The target is a DUF2267 domain-containing protein from Alphaproteobacteria.

Target sequence: MDVQDIVNTVSQKAGLDQATTEKVVGTIFSVLEHEAEGTSASSFFAKIPGADALAQKYDVMAAPAGGGGGFLSSLQGALGGVLGEKAGALVNGLAALKASGLDLAQIQKAGETLVQQAEAAAGPDLTNQVLGSVPSLKSHLGLG

Starting nanobody, numbered sequentially along the chain: EVQLVESGGGLVQAGGSLRLSCVASGINLYHNVIAWYRQPPGNERDWVATIYRDITAYADSVKGRFTVSRDNAKNTLYLQMNSLEPEDTATYYCWDFIYDIWGQGTLVTVSS

Predicted starting complex, target first:
């Protein structure tokens, strides 16, 4: 099971298009890469061909994308002083996903499906180990 | 259940001061990005200030006059508003970024 298989399944089950799903999966993997302790993220990514490349493509600590209008402009104002290195990977990742038009429920559904696919690909023990090292991701995204 | 409840609004003369409170339940304010917004009569909501952990940011229109702070023991966010002007008249809201939850608002009226 490679990362594209995971993206296809998450896209179907969460009701999101392929490009949006790729962004959600890549963003979550980027948060894991930045915040997971020790070698747990690298061991996890070794079980999912292409996961590391996708995390790098959607690096949450890279410069933020340009804004939208209306509601997105309001978000950028509220977050403008807290985005970047000081905010950390989770806040930057959530900001990027919300700026693309996703609400928390959509992100949580995609995340739940992603965890199910990750357990099938990497096994439940390694999947739980990597998520357990990033409790803020687990609690804020409702990933159990 | 996540809830935010604002209080402390009222009528104040120009040049005066007011301190608003936002009491949170169901979330830990230190671990969340919380912002103050205000909605002047007949206008859209405008961003005022944001706090996340020890990071704060302010709109240019309120810098030097407004200060946001947090009491972690009471899970309460404060907005200290000094040197108030009639243009600060608005309903003030607190907002949680992660849960996208707004309080009901508290009205501030600054008379000339």
């Amino acid at each position: 099971m490679d990362v594209q298989d995971i993206v296809n399944t998450v896209s179907q089950k969460a009701g999101l298009d392929q490009a949006t799903t790729e962004k959600v999966v890549g963003t979550i993997f980027s948060v894991l890469e930045h915040e997971a302790e020790g070698t747990s993220a690298s061991s996890f990514f070794a079980k999912i061909p292409g996961a590391d490349a996708l995390a790098q493509k959607y690096d949450v600590m890279a410069a933020p994308a340009g804004g939208g209008g209306g509601f997105l402009s309001s978000l950028q104002g509220a977050l403008g002083g807290v985005l970047g290195e000081k905010a950390g990977a989770l806040v930057n990742g959530l900001a990027a996903l919300k700026a693309s038009g996703l609400d928390l429920a959509q992100i949580q559904k995609a995340g739940e499906t992603l965890v199910q696919q990750a357990e099938a690909a990497a096994g439940p023990d390694l999947t739980n180990q990597v998520l357990g090292s990033v409790p803020s991701l687990k609690s804020h995204l409702g990933l159990g | 259940e996540v809830q935010l409840v604002e209080s402390g609004g009222g009528l104040v003369q120009a040049g005066g001061s007011l301190r608003l409170s936002c009491v949170a339940s169901g979330i830990n304010l230190y671990h969340n990005v919380i912002a103050w917004y205000r909605q002047p009569p007949g206008n859209e909501r405008d961003w005022v200030a944001t706090i996340y952990r020890d990071i704060t940011a302010y709109a240019d229109s309120v810098k030097g006059r407004f200060t946001v702070s947090r009491d972690n023991a009471k899970n309460t966010l404060y907005l200290q508003m000094n040197s108030l002007e009639p243009e600060d008249t608005a309903t003030y809201y607190c907002w949680d970024f992660i849960y996208d939850i707004w309080g009901q608002g508290t009205l501030v009226t600054v008379s000339s």

The structures and the effects on binding described here are all computed predictions rather than measurements.

## Design 1: I98W

I98W is predicted to strengthen binding greatly. In the binder's CDR3, Ile98 touches the target's Leu94 and His140 and makes a backbone hydrogen bond to its Lys98. Tryptophan keeps these, extends across the target's Leu97, Lys98, Leu104 and Ile107, and adds a hydrogen bond to the His140 backbone. The broad indole ring probably fills a hydrophobic site that isoleucine only partly occupies, while offering a donor that isoleucine lacks. Some contacts near the target's Ala78 also rearrange. This design becomes the baseline.

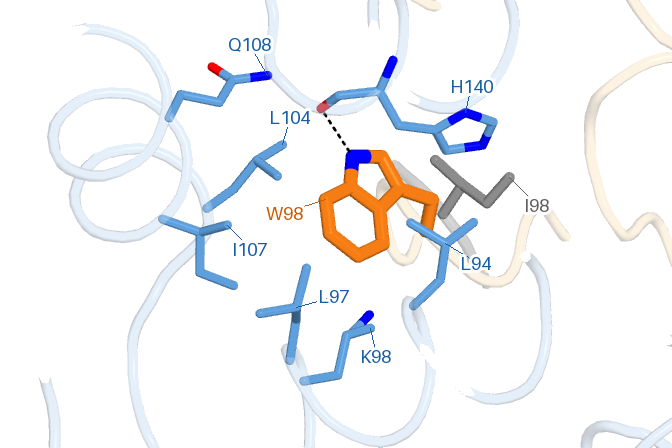
I98W, with the old side chain in gray, the new one in orange and target residues in blue, including Leu94, Leu97, Lys98, Leu104, Ile107 and His140. Dashes in these pictures mark polar contacts in a single prediction; the discussion ignores those that don't recur across predictions.

## Design 2: H31Y

The computed annotation for H31Y is affinity-neutral. His31, in the binder's CDR1, rests against the target's Ser136. Tyrosine does the same and adds a hydrogen bond through its own backbone. The larger ring finds no new partner, which may explain why it brings no advantage. The baseline keeps histidine.

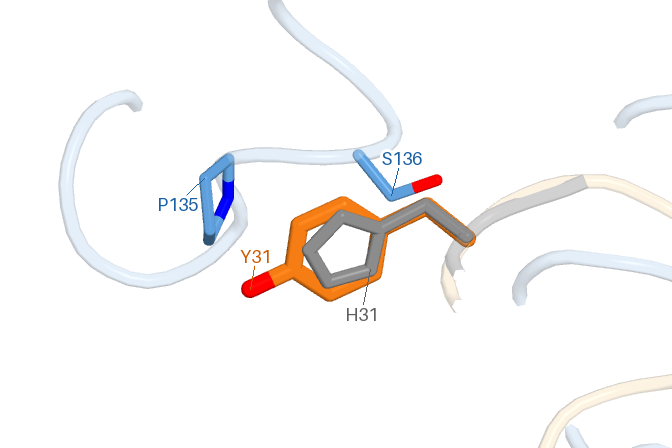
H31Y beside the target's Pro135 and Ser136.

## Design 3: N32Y

N32Y is expected to come out ahead of the baseline. Asn32 in CDR1 hydrogen-bonds to the target's His140. Tyrosine instead lies against that histidine and hydrogen-bonds to the target's Ser139, while the binder's neighboring His31 gains contact with Pro135. Tyrosine plausibly suits this polar helical surface because it can cover one residue with its ring and still bond to another. N32Y joins I98W in the baseline.

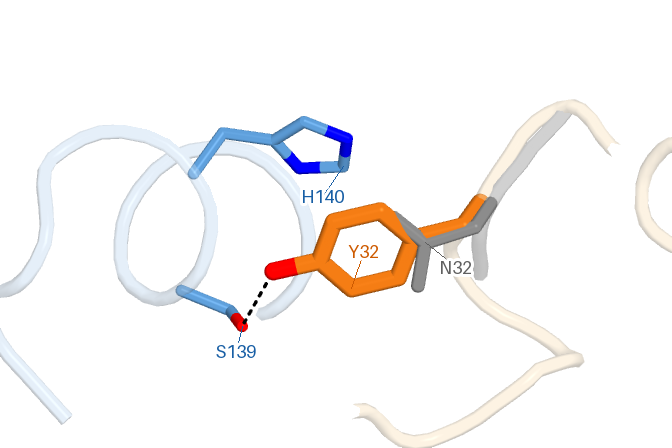
N32Y with the target's Ser139 and His140.

## Design 4: H31Y+D54G+I55T

With H31Y+D54G+I55T, the binder is predicted to grip about as tightly as the baseline does. Tyr31 stays against the target's Pro135 and Ser136, bonding to the serine through its backbone. In CDR2, neither Asp54 nor glycine has a steady partner, and position 55 moves from the target's Lys86 to Val82 on becoming threonine. The binder's Arg53 loses its hydrogen bond to Ser136. These exchanges appear minor or offsetting, and none of the changes is kept.

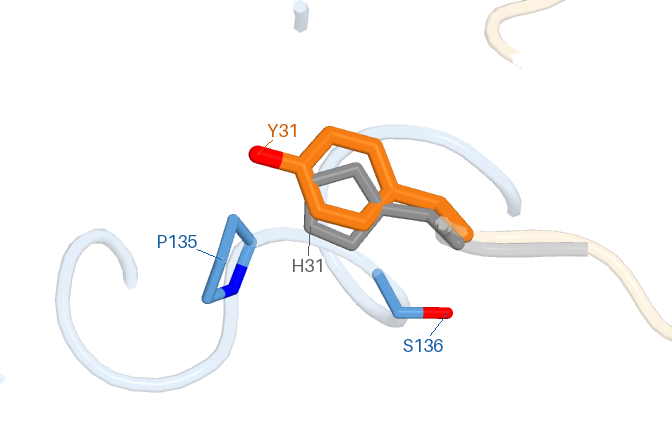
H31Y, one of this design's changes, near the target's Pro135 and Ser136.

## Design 5: H31Y

H31Y alone, now next to Tyr32, leaves predicted affinity about as it is. Tyrosine preserves histidine's contacts with the target's Pro135 and Ser136, but both this position and the binder's Arg53 lose their hydrogen bonds to Ser136. Meanwhile, the binder's Tyr32 gains one to the target's Ser139 backbone. Either ring seems adequate at position 31, and His31 stays.

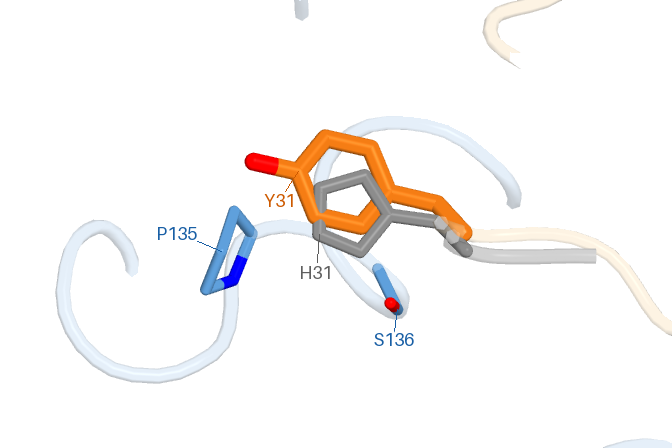
H31Y against the target's Pro135 and Ser136.

## Design 6: F97D

The modelled effect of F97D is unfavorable for binding. Phe97 in CDR3 sits among the target's Leu75, Leu94, Ala95 and Lys98, with a backbone hydrogen bond to the lysine. Aspartate gives all of this up and touches only Phe71, and the binder's Trp98 loses the target's Leu97. A short, charged side chain is probably a poor match for such nonpolar surroundings, and it forms no salt bridge with the nearby lysine. The change is dropped.

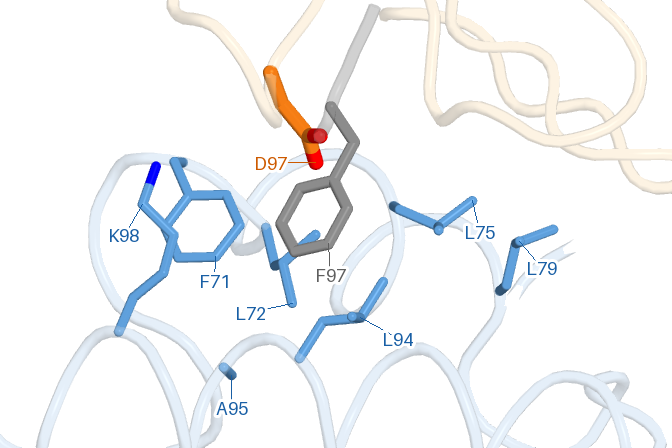
F97D among target residues including Phe71, Leu75, Leu94, Ala95 and Lys98.

## Design 7: I55T

I55T is predicted to leave binding essentially unchanged. The binder's Ile55 leans on the target's Lys86, whereas threonine meets Val82, and the binder's Ala57 picks up Gly81. A smaller, more polar side chain is tolerated, which suggests that this CDR2 position depends little on hydrophobic burial. The baseline retains isoleucine.

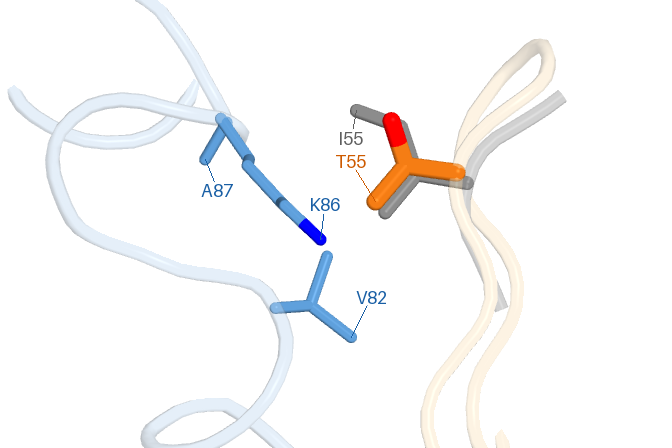
I55T near the target's Val82, Lys86 and Ala87.

## Design 8: Y52E

Y52E is annotated as affinity-neutral in the prediction. Tyr52 in CDR2 covers the target's Leu90 and Val91, while glutamate reaches only Val91. Next to it, the binder's Arg53 trades a hydrogen bond to Ser136 for a salt bridge with the target's Glu35. That bridge may offset the lost packing, or the ring may simply contribute little. Acid is tolerated here better than at binder position 97, but the change is not adopted.

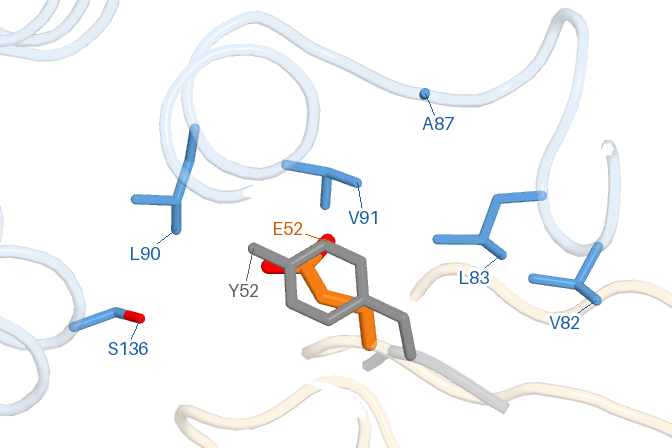
Y52E with target residues including Ala87, Leu90, Val91 and Ser136.

## Design 9: H31Y+Y32N+D100E

H31Y+Y32N+D100E should fall behind the baseline, according to the prediction. Tyr31 loses histidine's hydrogen bond to the target's Ser136. Returning to Asn32 removes the ring contact with His140 and the bond to Ser139, leaving a hydrogen bond to His140. In CDR3, Asp100 only grazes the target's Lys98, while the longer glutamate forms a salt bridge with it.

Losing Tyr32 is the likeliest cause, since N32Y helps by itself and H31Y alone is neutral. D100E is not isolated, so its own effect is unknown, but the bridge does not rescue this combination. The baseline stands.

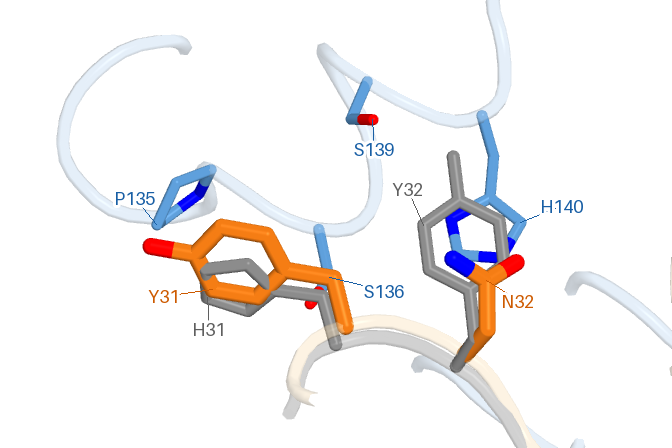
H31Y and Y32N beside the target's Pro135, Ser136, Ser139 and His140.

## Design 10: D54G

Once D54G is made, the expected grip is about the same as the baseline's. Neither residue makes a lasting contact from this CDR2 position. Small adjustments occur elsewhere, with the binder's Tyr37 and Trp95 reaching the target's Phe71 and its Ile55 reaching Leu83. Removing the charge and loosening the backbone apparently matter little here, and Asp54 remains.

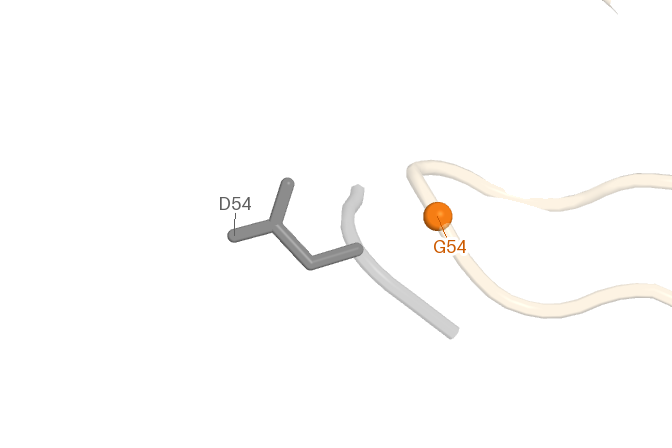
D54G, with no target residue close enough to be drawn.

## Design 11: Y52F+I55V+F97Y

Y52F+I55V+F97Y improves predicted affinity. Phe52 keeps the target's Leu90 and Val91 and adds Ala87. Val55 keeps Lys86 and adds Leu83. Tyr97 holds on to Leu75 and Lys98, including the backbone hydrogen bond, but no longer touches Leu94 or Ala95. The binder's Arg53 also gains a salt bridge with the target's Glu35.

CDR2 may now fit the largely nonpolar helical surface more closely, although the contacts show no clear benefit from the hydroxyl at position 97. No single change can be credited, and all three enter the baseline together.

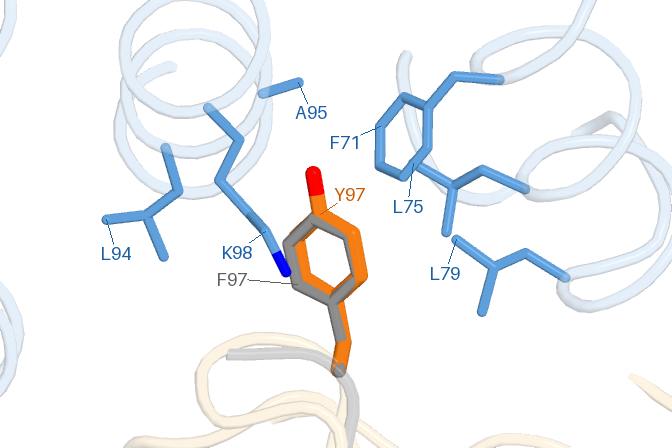
F97Y, one of this design's changes, among target residues including Leu75, Leu94, Ala95 and Lys98.

## Design 12: Y97R

Y97R has a strongly unfavorable computed effect on binding. Arginine keeps the backbone hydrogen bond to the target's Lys98, but exchanges tyrosine's packing against Leu75 and Lys98 for a contact with Leu79. It probably suffers from bringing a positive charge among leucines and close to a lysine. Taken with F97D, this suggests that the site prefers a neutral aromatic ring to either charge, and that the backbone bond is not enough. Tyr97 stays.

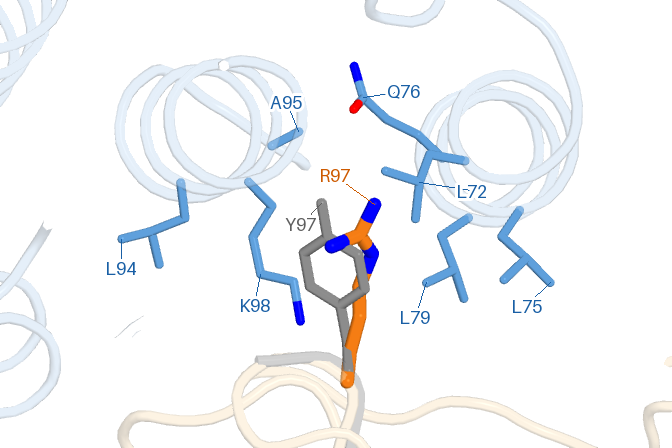
Y97R with target residues including Leu75, Leu79, Leu94 and Lys98.

## Design 13: H31Y+Y97F+W98F

H31Y+Y97F+W98F is predicted to weaken binding greatly. Tyr31 remains on the target's Pro135 and Ser136. Phe97 leaves Leu75 for Phe71, Leu94 and Ala95 while keeping Lys98. Phe98 still touches the target's Leu94, Ile107 and His140, but loses Leu97, Lys98 and Leu104, along with the hydrogen bonds to Lys98 and His140.

W98F is the main suspect, because H31Y is neutral alone and Phe97 is present in earlier baselines, though this design cannot separate their effects. None of the changes is kept.

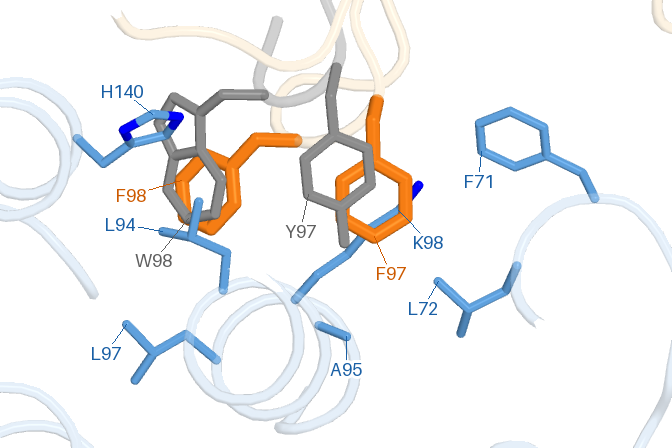
W98F and Y97F among target residues including Phe71, Leu94, Leu97, Lys98 and His140.

## Design 14: V55L+Y97P+Y99K

The predicted annotation for V55L+Y97P+Y99K is strongly affinity-reducing. Leu55 adds the target's Ala87 to valine's contacts with Leu83 and Lys86. In CDR3, Lys99 touches the target's Leu104 as Tyr99 does, but with a charged chain in place of a ring. Pro97 meets Phe71 and Leu75 and loses both its packing against Lys98 and the backbone bond to it.

Proline removes an aromatic ring and constrains the loop right beside the binder's Trp98, making it a plausible cause. Lys99 could also contribute. The baseline is unchanged.

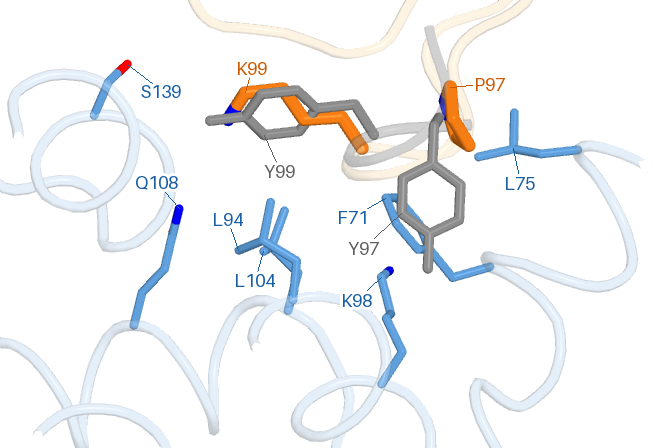
Y97P and Y99K with target residues including Phe71, Leu75, Lys98 and Leu104.

## Design 15: H31T+T50V+W98F

H31T+T50V+W98F is expected to finish far behind the baseline. Thr31 keeps only a contact with the target's Ser136, losing Pro135 and the hydrogen bond. Val50 in CDR2 cannot make threonine's hydrogen bond to the target's Ala78 backbone, and touches Phe71 and Leu75 instead. Phe98 retains Leu94, Leu104, His140 and its backbone bond to Lys98, but no longer reaches Leu97 or Ile107 or bonds to the His140 backbone.

W98F is common to this design and Design 13, which suggests that a smaller aromatic ring cannot stand in for the indole. It is again not isolated, and the set is discarded.

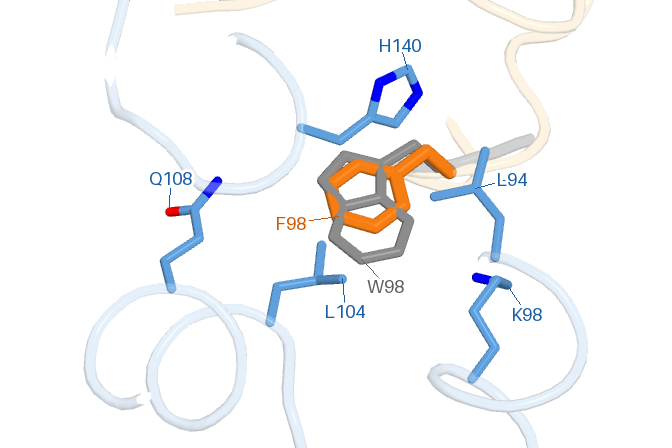
W98F, with the old binder laid onto the new pose, near the target's Leu94, Lys98, Leu104 and His140.

## Design 16: T50I

With T50I, the modelled grip is about as tight as the baseline's. Isoleucine gives up threonine's hydrogen bond to the target's Ala78 backbone and settles against Phe71 and Leu75, while the binder's framework Trp47 gains Ser74. Nonpolar contact appears to make up for the bond. Valine makes the same exchange in Design 15, so T50V is a less likely cause of that loss. Thr50 is retained.

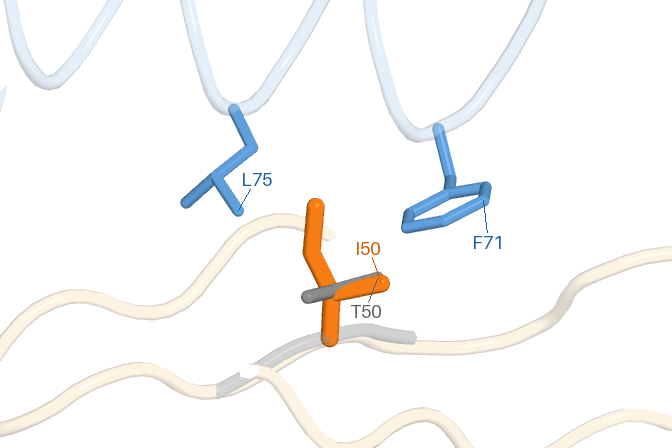
T50I, with the old binder laid onto the new pose, beside the target's Phe71 and Leu75.

## Design 17: W98I

W98I sharply weakens predicted affinity. Of tryptophan's partners on the target, isoleucine keeps only Leu94, and the hydrogen bonds to Lys98 and His140 disappear. The binder shifts on the target, with its Tyr32 losing Ser139 and its His31 moving onto Ser139 and His140. This single reversal mirrors Design 1 and suggests that Trp98 both fills its site and holds CDR1 in position. The baseline keeps tryptophan.

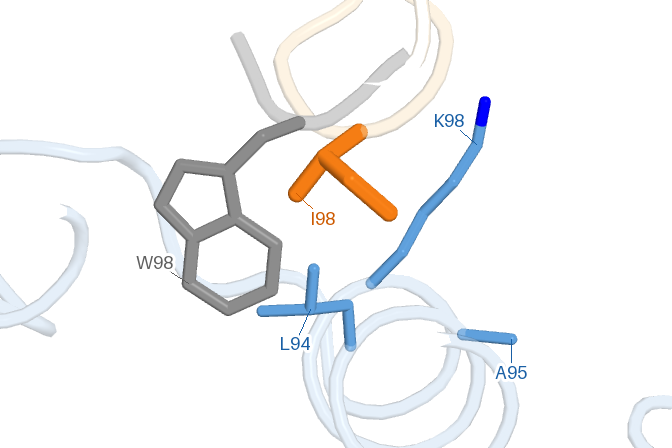
W98I, with the old binder laid onto the new pose, near the target's Leu94, Ala95 and Lys98.

## Design 18: F52H

The computed effect of F52H is neutral for binding. The smaller, more polar histidine keeps the target's Val91 but loses Ala87 and Leu90, while the binder's Tyr37 gains a hydrogen bond to the target's Ala78 backbone. As with Y52E, reduced packing here carries no clear cost, so the extra contact made by Phe52 is a doubtful explanation for the gain in Design 11. The change is not carried forward.

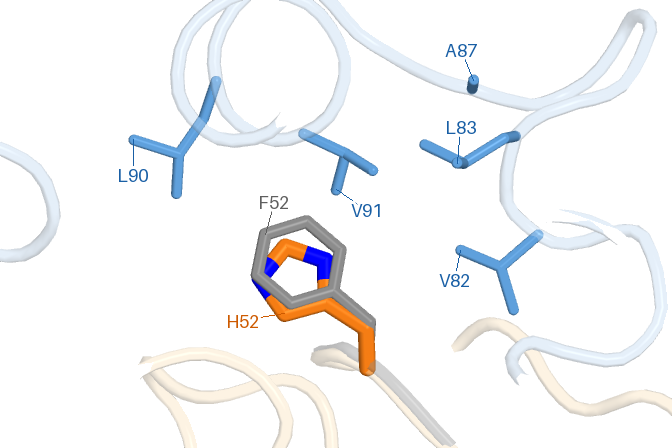
F52H near target residues including Ala87, Leu90 and Val91.

## What the predictions favor

The best design overall is Design 11, which carries N32Y+Y52F+I55V+F97Y+I98W. It has a confidently modelled interface and is predicted to bind far better than the starting nanobody.

Final sequence: EVQLVESGGGLVQAGGSLRLSCVASGINLYHYVIAWYRQPPGNERDWVATIFRDVTAYADSVKGRFTVSRDNAKNTLYLQMNSLEPEDTATYYCWDYWYDIWGQGTLVTVSS

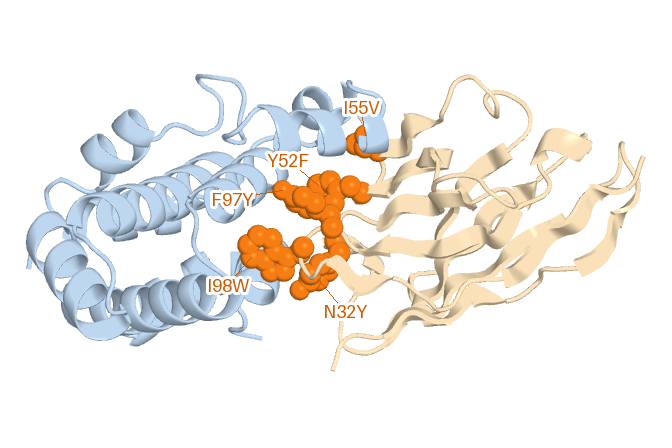
The whole final complex, with the target in pale blue, the binder in pale orange and the side chains that differ from the start as orange spheres.

The predictions favor a binder anchored by aromatic side chains in CDR3. The clearest preference is for tryptophan at binder position 98, spanning the target's Leu94, Leu97, Lys98, Leu104, Ile107 and His140 and bonding to the His140 backbone. Binder position 97 does best with tyrosine or phenylalanine against the target's Leu75 and Lys98, and both binder positions make backbone hydrogen bonds to that lysine. In CDR1, tyrosine is favored over asparagine at position 32, where it covers the target's His140 and bonds to Ser139.

Other binder positions are more forgiving. Tested singly, tyrosine at 31, isoleucine at 50, glutamate or histidine at 52, glycine at 54 and threonine at 55 all leave predicted binding about level. The binder's Trp47, Arg53 and Tyr99 contact the target, but their separate contributions are untested.

The predictions argue against shrinking Trp98, placing either charge at position 97 or giving up Tyr32. Proline at 97 and lysine at 99 also warrant caution, though they appear only together. A new salt bridge or hydrogen bond elsewhere is not expected to make up for losing one of the aromatic anchors.